# Mutating a minibinder against a Fulvivirga nuclear transport factor 2 family protein

Target sequence: MDTLSDIAVADKFYESFARRDIDGMLSCYHDDVTFEDPAFGKLTGSKAHNMWRMLLQQGDAGLKITHTTPIVKNDKVVTNWEAHYKFSKTGRQVHNIITANMIIKDGKIIDHKDAFDIWRWSRMALGTTGLLLGFTPLVKNKIRSQALKALKKFESQQ

Starting binder sequence: MTAFERLAKAIDKAVDNGEPATPEIMDLIREFLNSPDEEDDDVTPWDLMYFYQRFLRLIEISAQ

Structure prediction before any mutation:
């Protein structure tokens, strides 16, 4: 395993993302890659590839992607990246901060997990907060359903 | 406005003001959960990621 080569693969992925260069991004992926994020859940192979195609196609014209220098930690390449874009329903400026954990083998990303910032759930309160926490799995499932429906629609139009 | 749009706007207002979820927001969540997915055909995955991040932020505020 060549640490510098693996860092370069992750770097190329996010540099390509920032240029909206889908071919550059997907050249970093193994054909059988596993991708996971909070909205789509787990996607493999062509579904992961098509998810990135859809995100770049549907990103607003002002989409900005930046990333930090990838580092190797516990045999994974860890990259913090940021997206700045507009929420289409209100025009509100969005700033998402994401941590990516990648497993890279033979110069290809084989596993890629995106996660939001660390949350603090150490204080569980009864009442309104408890009800809201009970909704979380249902909201997550609804979001995933909508995201997968959008991906399926995108795939049918290719 | 759709159920998604009403809920998203209410969450944004609460989060912007640092305010915990209200009974009105709980009603809006139920409306969203019960709404047909076809109502939101123009909602992008980028919109869904923003919405979910703000929903989770609201949970954090409400747990304080």

All structures and binding effects described here are computed predictions, and none has been measured.

## D12Y/I29W

What happens when binder helices 1 and 2 each gain an aromatic residue?

Result: D12Y/I29W is predicted to be damaging, so the starting design remains the reference, the best design so far. There, binder D12 only grazes target F87 and R92, while I29 rests against target F135. The mutant cannot be placed reliably on the target. The larger rings may crowd the interface, but neither mutation can be singled out.

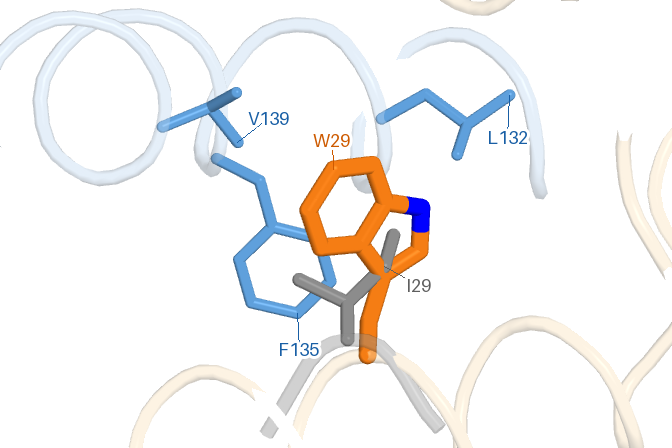
I29W beside target L132, F135 and V139, with the old side chain in gray, the new one in orange and target residues in blue. Dashes in these pictures mark polar contacts in a single prediction; a bond that most other predictions lack is treated as absent in the text.

## M26I

Does a branched side chain at this helix 2 position make a difference?

Result: M26I is predicted to be tolerated, with no clear gain, and is not kept. Like methionine, isoleucine meets the hydrophobic patch of target L131, L132 and F135, and it also touches target T128. Either nonpolar chain seems to serve about equally well.

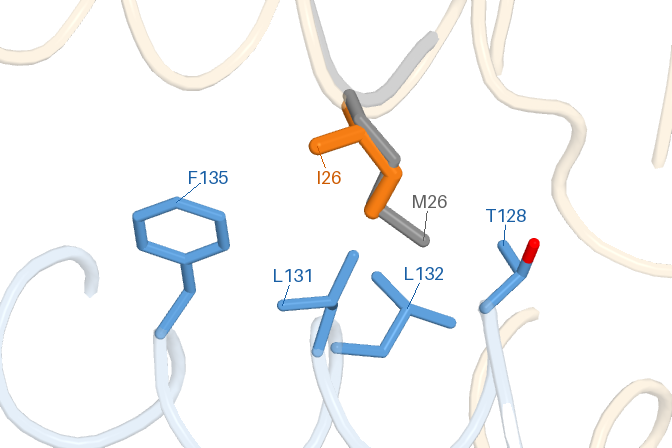
M26I with target T128, L131, L132 and F135.

## F32W

How does a larger aromatic ring fare late in helix 2?

Result: F32W is computed to be favorable, and this mutant becomes the reference. Phenylalanine lies against target K142 and Q146. Tryptophan contacts target V139 and K142, and its backbone hydrogen-bonds to that lysine. The broader ring may cover nonpolar surface well enough to offset losses in the binder's loop: D37's hydrogen bond to target S145 and E38's salt bridge with target K149.

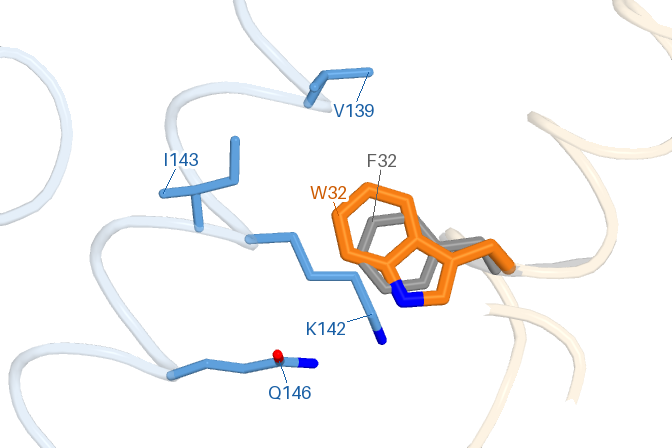
F32W near target V139, K142, I143 and Q146.

## F55P

What does proline do in place of a helix 3 phenylalanine?

Result: F55P is computed to be unfavorable and is dropped. Binder F55 sits against target T136 and V139, whereas the mutant has no dependable bound arrangement. Proline removes the ring and lacks the backbone NH that a helix uses for hydrogen bonding, so both packing and helix shape may suffer.

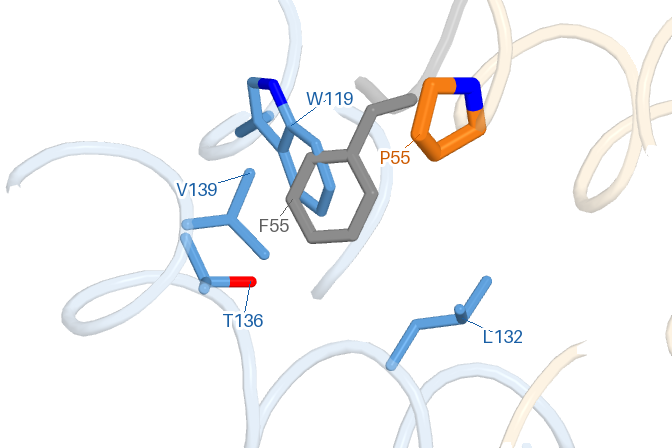
F55P among target W119, L132, T136 and V139.

## M26Y

How does an aromatic ring compare with methionine at binder position 26?

Result: Predicted to be advantageous, M26Y joins the reference. In the F32W design, methionine touches target T128, L131, L132 and F135, and tyrosine retains all but T128. Elsewhere, binder I59 picks up target T128, while Y50 loses its packing against target R92 and S62 its hydrogen bond to target T129. These contacts do not clearly explain the gain, though a flat ring may fit the patch better than methionine or isoleucine.

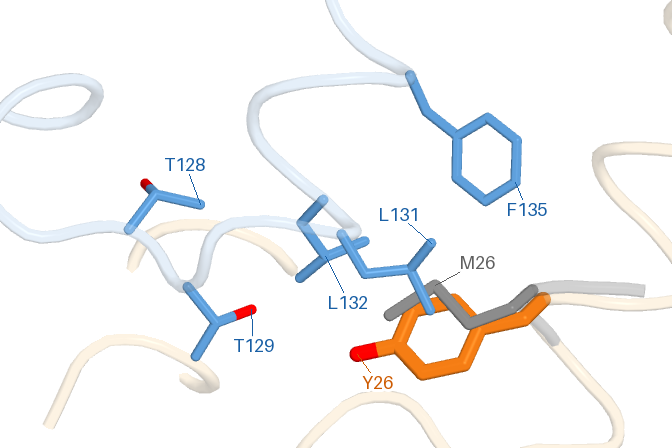
M26Y alongside target T128, L131, L132 and F135.

## L56R

What follows when a helix 3 leucine gives way to a positive charge?

Result: L56R is predicted to be severely damaging, and the reference stands. Binder L56 nestles against the rings of target F116 and W121. With arginine, no convincing complex emerges, plausibly because burying a long, charged side chain on this nonpolar surface is costly.

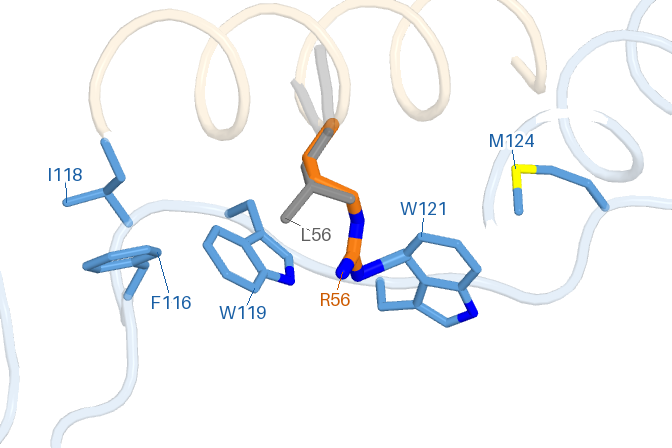
L56R with target F116, I118, W119, W121 and M124.

## R30L

What comes of the opposite exchange, arginine to leucine, in helix 2?

Result: R30L is computed to be unfavorable, so arginine stays. Both side chains touch target F135, but in the mutant, binder L33 loses that ring and I59 loses target T128. Arginine's long carbon stem may already supply the nonpolar contact, with branched leucine disturbing the packing around it.

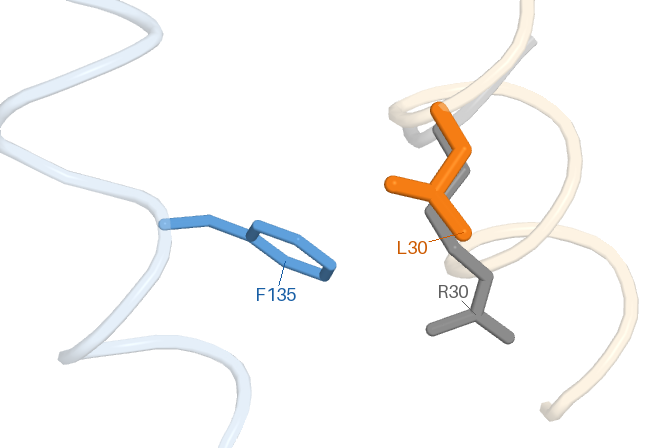
R30L next to target F135.

## Y52A

What is the effect of trimming a helix 3 tyrosine to alanine?

Result: Y52A is computed to be favorable and is carried forward. Tyrosine contacts target P38, F116, K140 and I143, while alanine only brushes F116 and I143. Some packing is lost elsewhere too, but binder S35 gains a hydrogen bond to target K142, the Y50 backbone gains one to target Y85, and L58 reaches target L132. Removing the bulky ring may let the rest of the binder settle more comfortably.

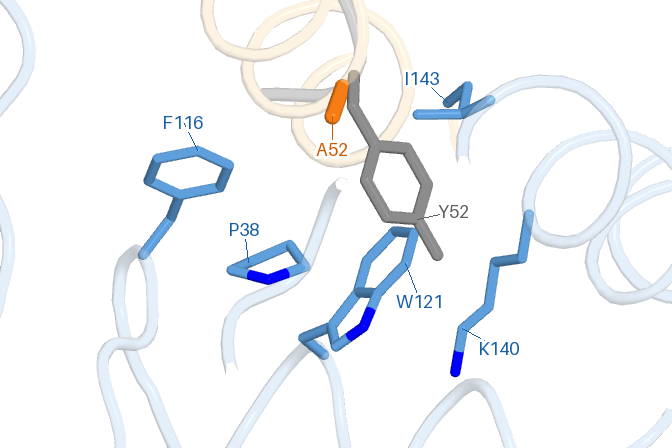
Y52A among target P38, F116, W121, K140 and I143.

## P45N

How does the start of helix 3 respond to a polar residue?

Result: P45N is predicted to be roughly neutral, leaving the reference unchanged. Proline touches target F40, M54, L55 and A150. Asparagine keeps F40 and L55 and adds a hydrogen bond from its backbone to target Q58. The new bond may just balance the lost nonpolar contact.

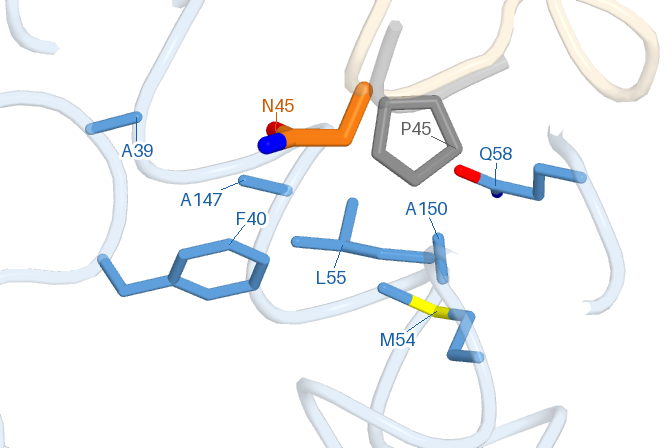
P45N near target F40, M54, L55, Q58 and A150.

## W46E/F51L

What if two helix 3 aromatics become glutamate and leucine?

Result: W46E/F51L is computed to be strongly unfavorable and is discarded. Binder W46 fills a pocket lined by target F17, L55, G59, L63 and Y85, hydrogen-bonding to the L55 backbone, while binder F51 touches target I143. The mutant's position on the target is uncertain. A charge in the tryptophan's greasy pocket is a likely cause, although F51L may contribute.

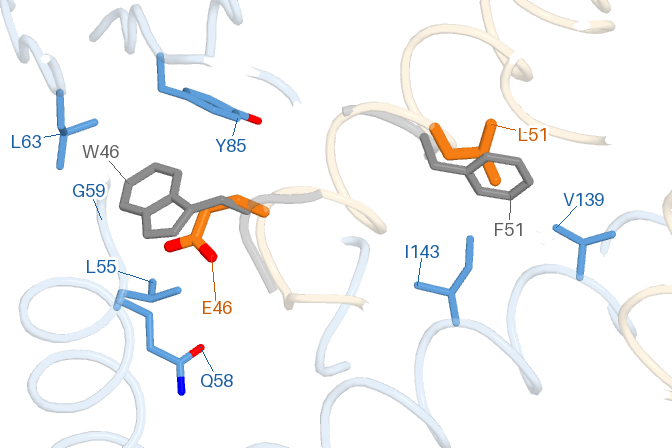
W46E/F51L laid onto the earlier design's pose, with target L55, G59, L63, Y85 and I143.

## D47M

What changes when methionine replaces an aspartate early in helix 3?

Result: D47M is predicted to be highly damaging, so aspartate remains. Binder D47 lies against target F87 and S88 and hydrogen-bonds to both the side chain and backbone of that serine. Methionine touches target F87 and K89 but makes neither bond, and binder F4 loses its contact with those same residues. The site appears to depend on precise polar pairing.

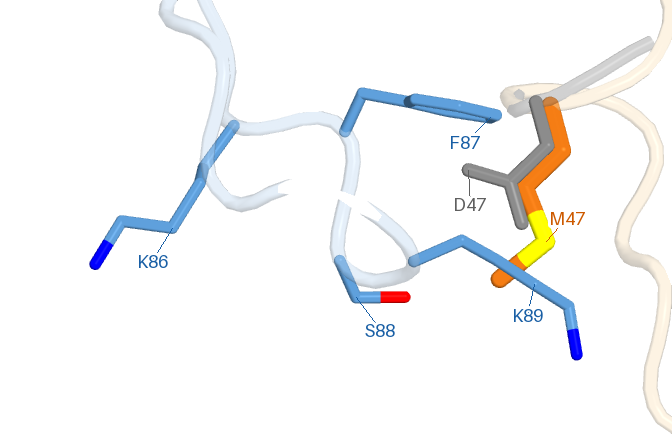
D47M beside target K86, F87, S88 and K89.

## D41G

How does glycine compare with aspartate in the loop before helix 3?

Result: Computed to be unfavorable, D41G is left behind. Binder D41 forms a salt bridge with target K149, which glycine hardly reaches, and neighboring D42 also loses its bridge to target K89. Despite new hydrogen bonds from binder D37, weaker charge pairing and a floppier loop may tip the balance.

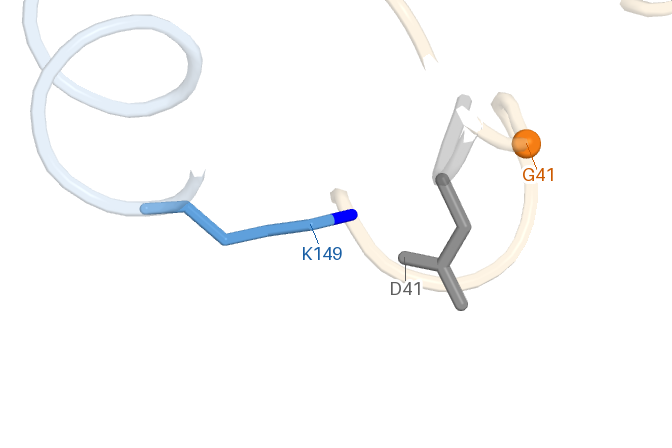
D41G with target K149.

## D37H

What does histidine do in place of another aspartate in that loop?

Result: D37H is predicted to be damaging and is not adopted. Aspartate pairs with the positive charge of target K142. Histidine instead lies along target S145, Q146 and K149, with a hydrogen bond to Q146. The wider contact apparently does not repay the lost salt bridge.

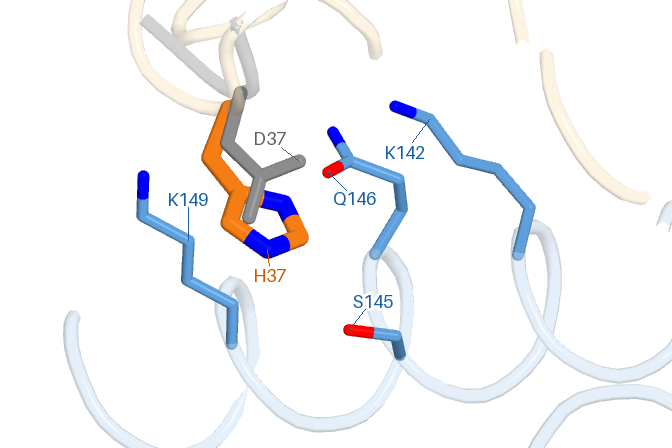
D37H near target K142, S145, Q146 and K149.

## L48Y

How does tyrosine fare at this leucine position in helix 3?

Result: The reference holds, as L48Y is computed to be strongly unfavorable. Leucine contacts target Q146 and A147, whereas tyrosine contacts I143 and Q146. Binder D47 loses packing against target S88, Y50 its backbone hydrogen bond to target Y85, and L58 its contact with target L132. Losses this spread out suggest that the ring nudges the whole helix.

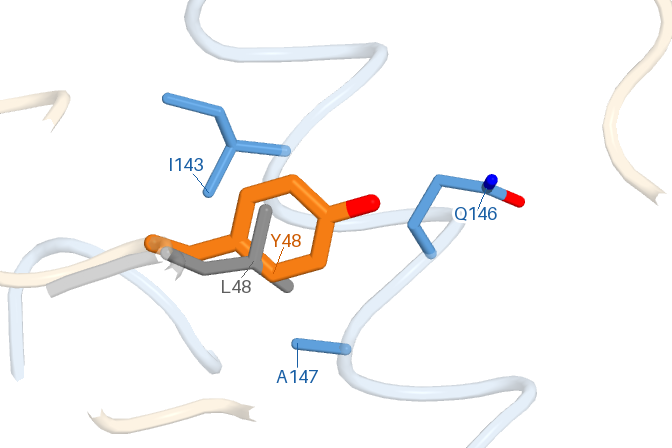
L48Y beside target I143, Q146 and A147.

## A21F/Y26F

What happens with phenylalanine in both the binder's first loop and helix 2?

Result: A21F/Y26F is computed to be unfavorable, and neither mutation is kept. Position 21 still touches target L132, and position 26 still covers target L131, L132 and F135. Farther along, binder R30 loses target F135 and L33 loses target V139. Helix 2 may shift, but the added bulk and the missing hydroxyl cannot be separated as causes.

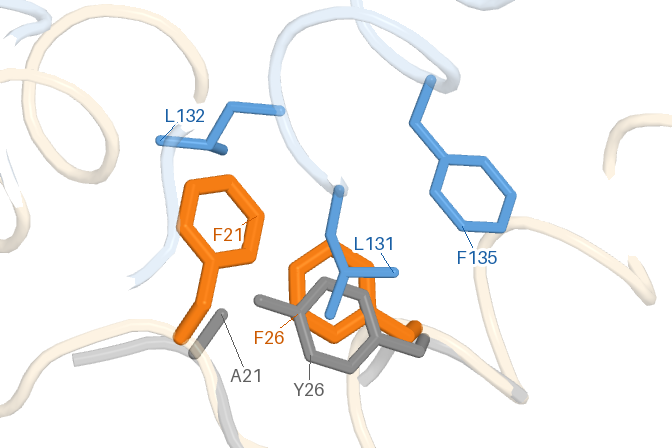
A21F/Y26F with target L131, L132 and F135.

## P45I/L56I

What is the effect of isoleucine at two helix 3 positions?

Result: P45I/L56I is predicted to be advantageous, and both mutations enter the reference. Binder I45 keeps proline's contacts with target F40, M54 and L55, trades A150 for A147, and hydrogen-bonds through its backbone to target Q58. Binder I56 retains target W121 and adds R120. I45 may combine the bond seen with asparagine and the nonpolar coverage of proline, but neither mutation is tested alone, so the credit belongs to the pair.

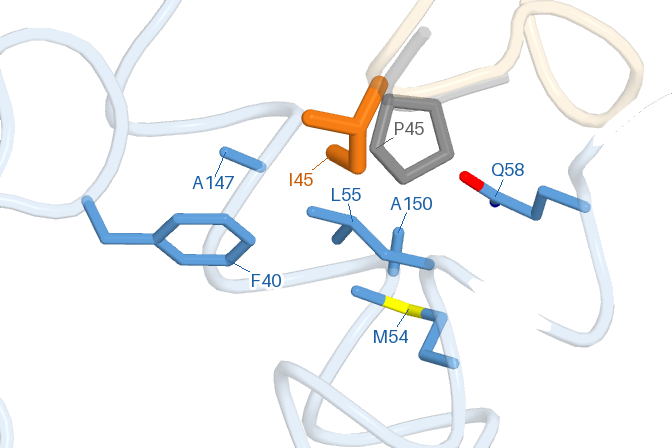
P45I among target F40, M54, L55, Q58, A147 and A150.

## R54Y

What if a helix 3 arginine becomes an uncharged aromatic?

Result: R54Y is predicted to be severely damaging, and arginine is retained. Binder R54 sits near the like charge of target R92, which tyrosine only skims. Although that possible repulsion disappears, binder W46 loses contact with target F17 and its backbone hydrogen bond to target Y85, and I56 loses target W121. The local contacts do not explain the outcome, but the distant losses hint at a displaced helix.

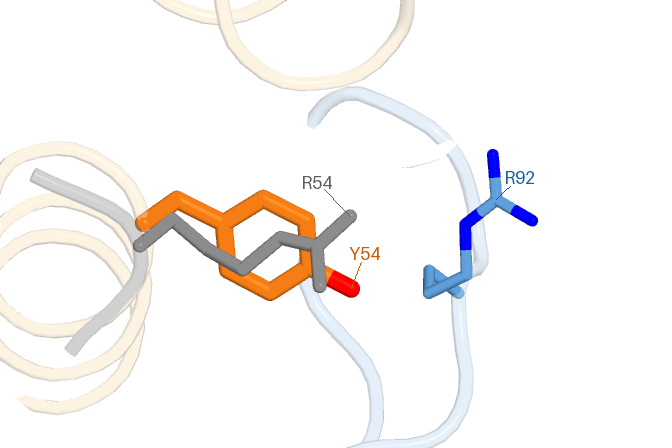
R54Y next to target R92.

## A63D

Does a negative charge near the binder's C-terminus matter?

Result: A63D is computed to be favorable, making this mutant the reference. Alanine touches target T128, while aspartate has no consistent partner on the target, and binder E60 loses contact with target R120. The contacts offer no explanation, though a longer-range electrostatic effect is possible.

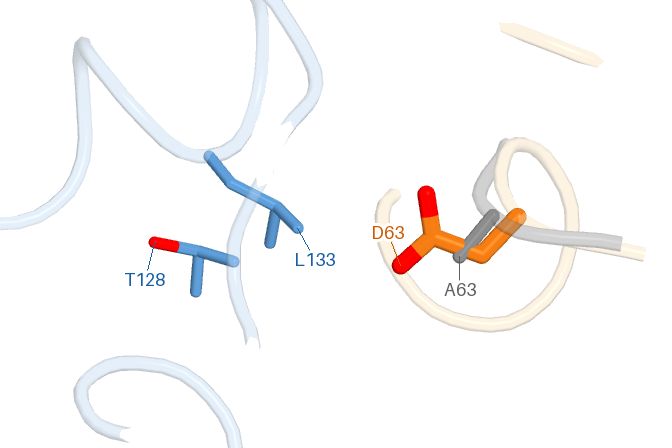
A63D with target T128 and L133.

## The resulting design

The best design overall carries M26Y/F32W/P45I/Y52A/L56I/A63D and is computed to be far more favorable than the start.

Final binder sequence: MTAFERLAKAIDKAVDNGEPATPEIYDLIREWLNSPDEEDDDVTIWDLMYFAQRFIRLIEISDQ

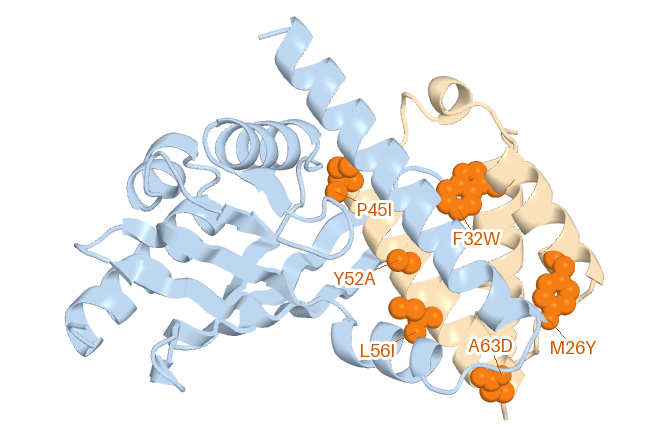
The whole final complex, with the target in pale blue, the binder in pale orange and side chains that differ from the start as orange spheres.

## What this target wants from a binder

The predictions favor an interface built around binder helix 3. W46 fills the pocket around target F17, L55 and Y85, D47 hydrogen-bonds to target S88, and Y50 lies across target F87, R92 and V94. Nonpolar side chains suit binder positions 45, 48, 55 and 56, with isoleucines favored jointly at 45 and 56. Alanine is preferred to tyrosine at 52, as is arginine at 54, and aspartate is favored at 63 without a steady contact.

On helix 2, the models favor aromatics: Y26 over target L131, L132 and F135, and W32 against target V139 and K142, with R30 left in place. In the following loop, they favor keeping acidic D37 and D41 opposite the target's lysines.

The predictions argue against proline in the middle of helix 3, a positive charge at binder position 56, tyrosine at 48 or 54, loss of D47's hydrogen bonds and, probably, a charge in place of W46. Extra bulk is predicted to help only at particular sites, so each mutation is best judged by its effect on the whole interface.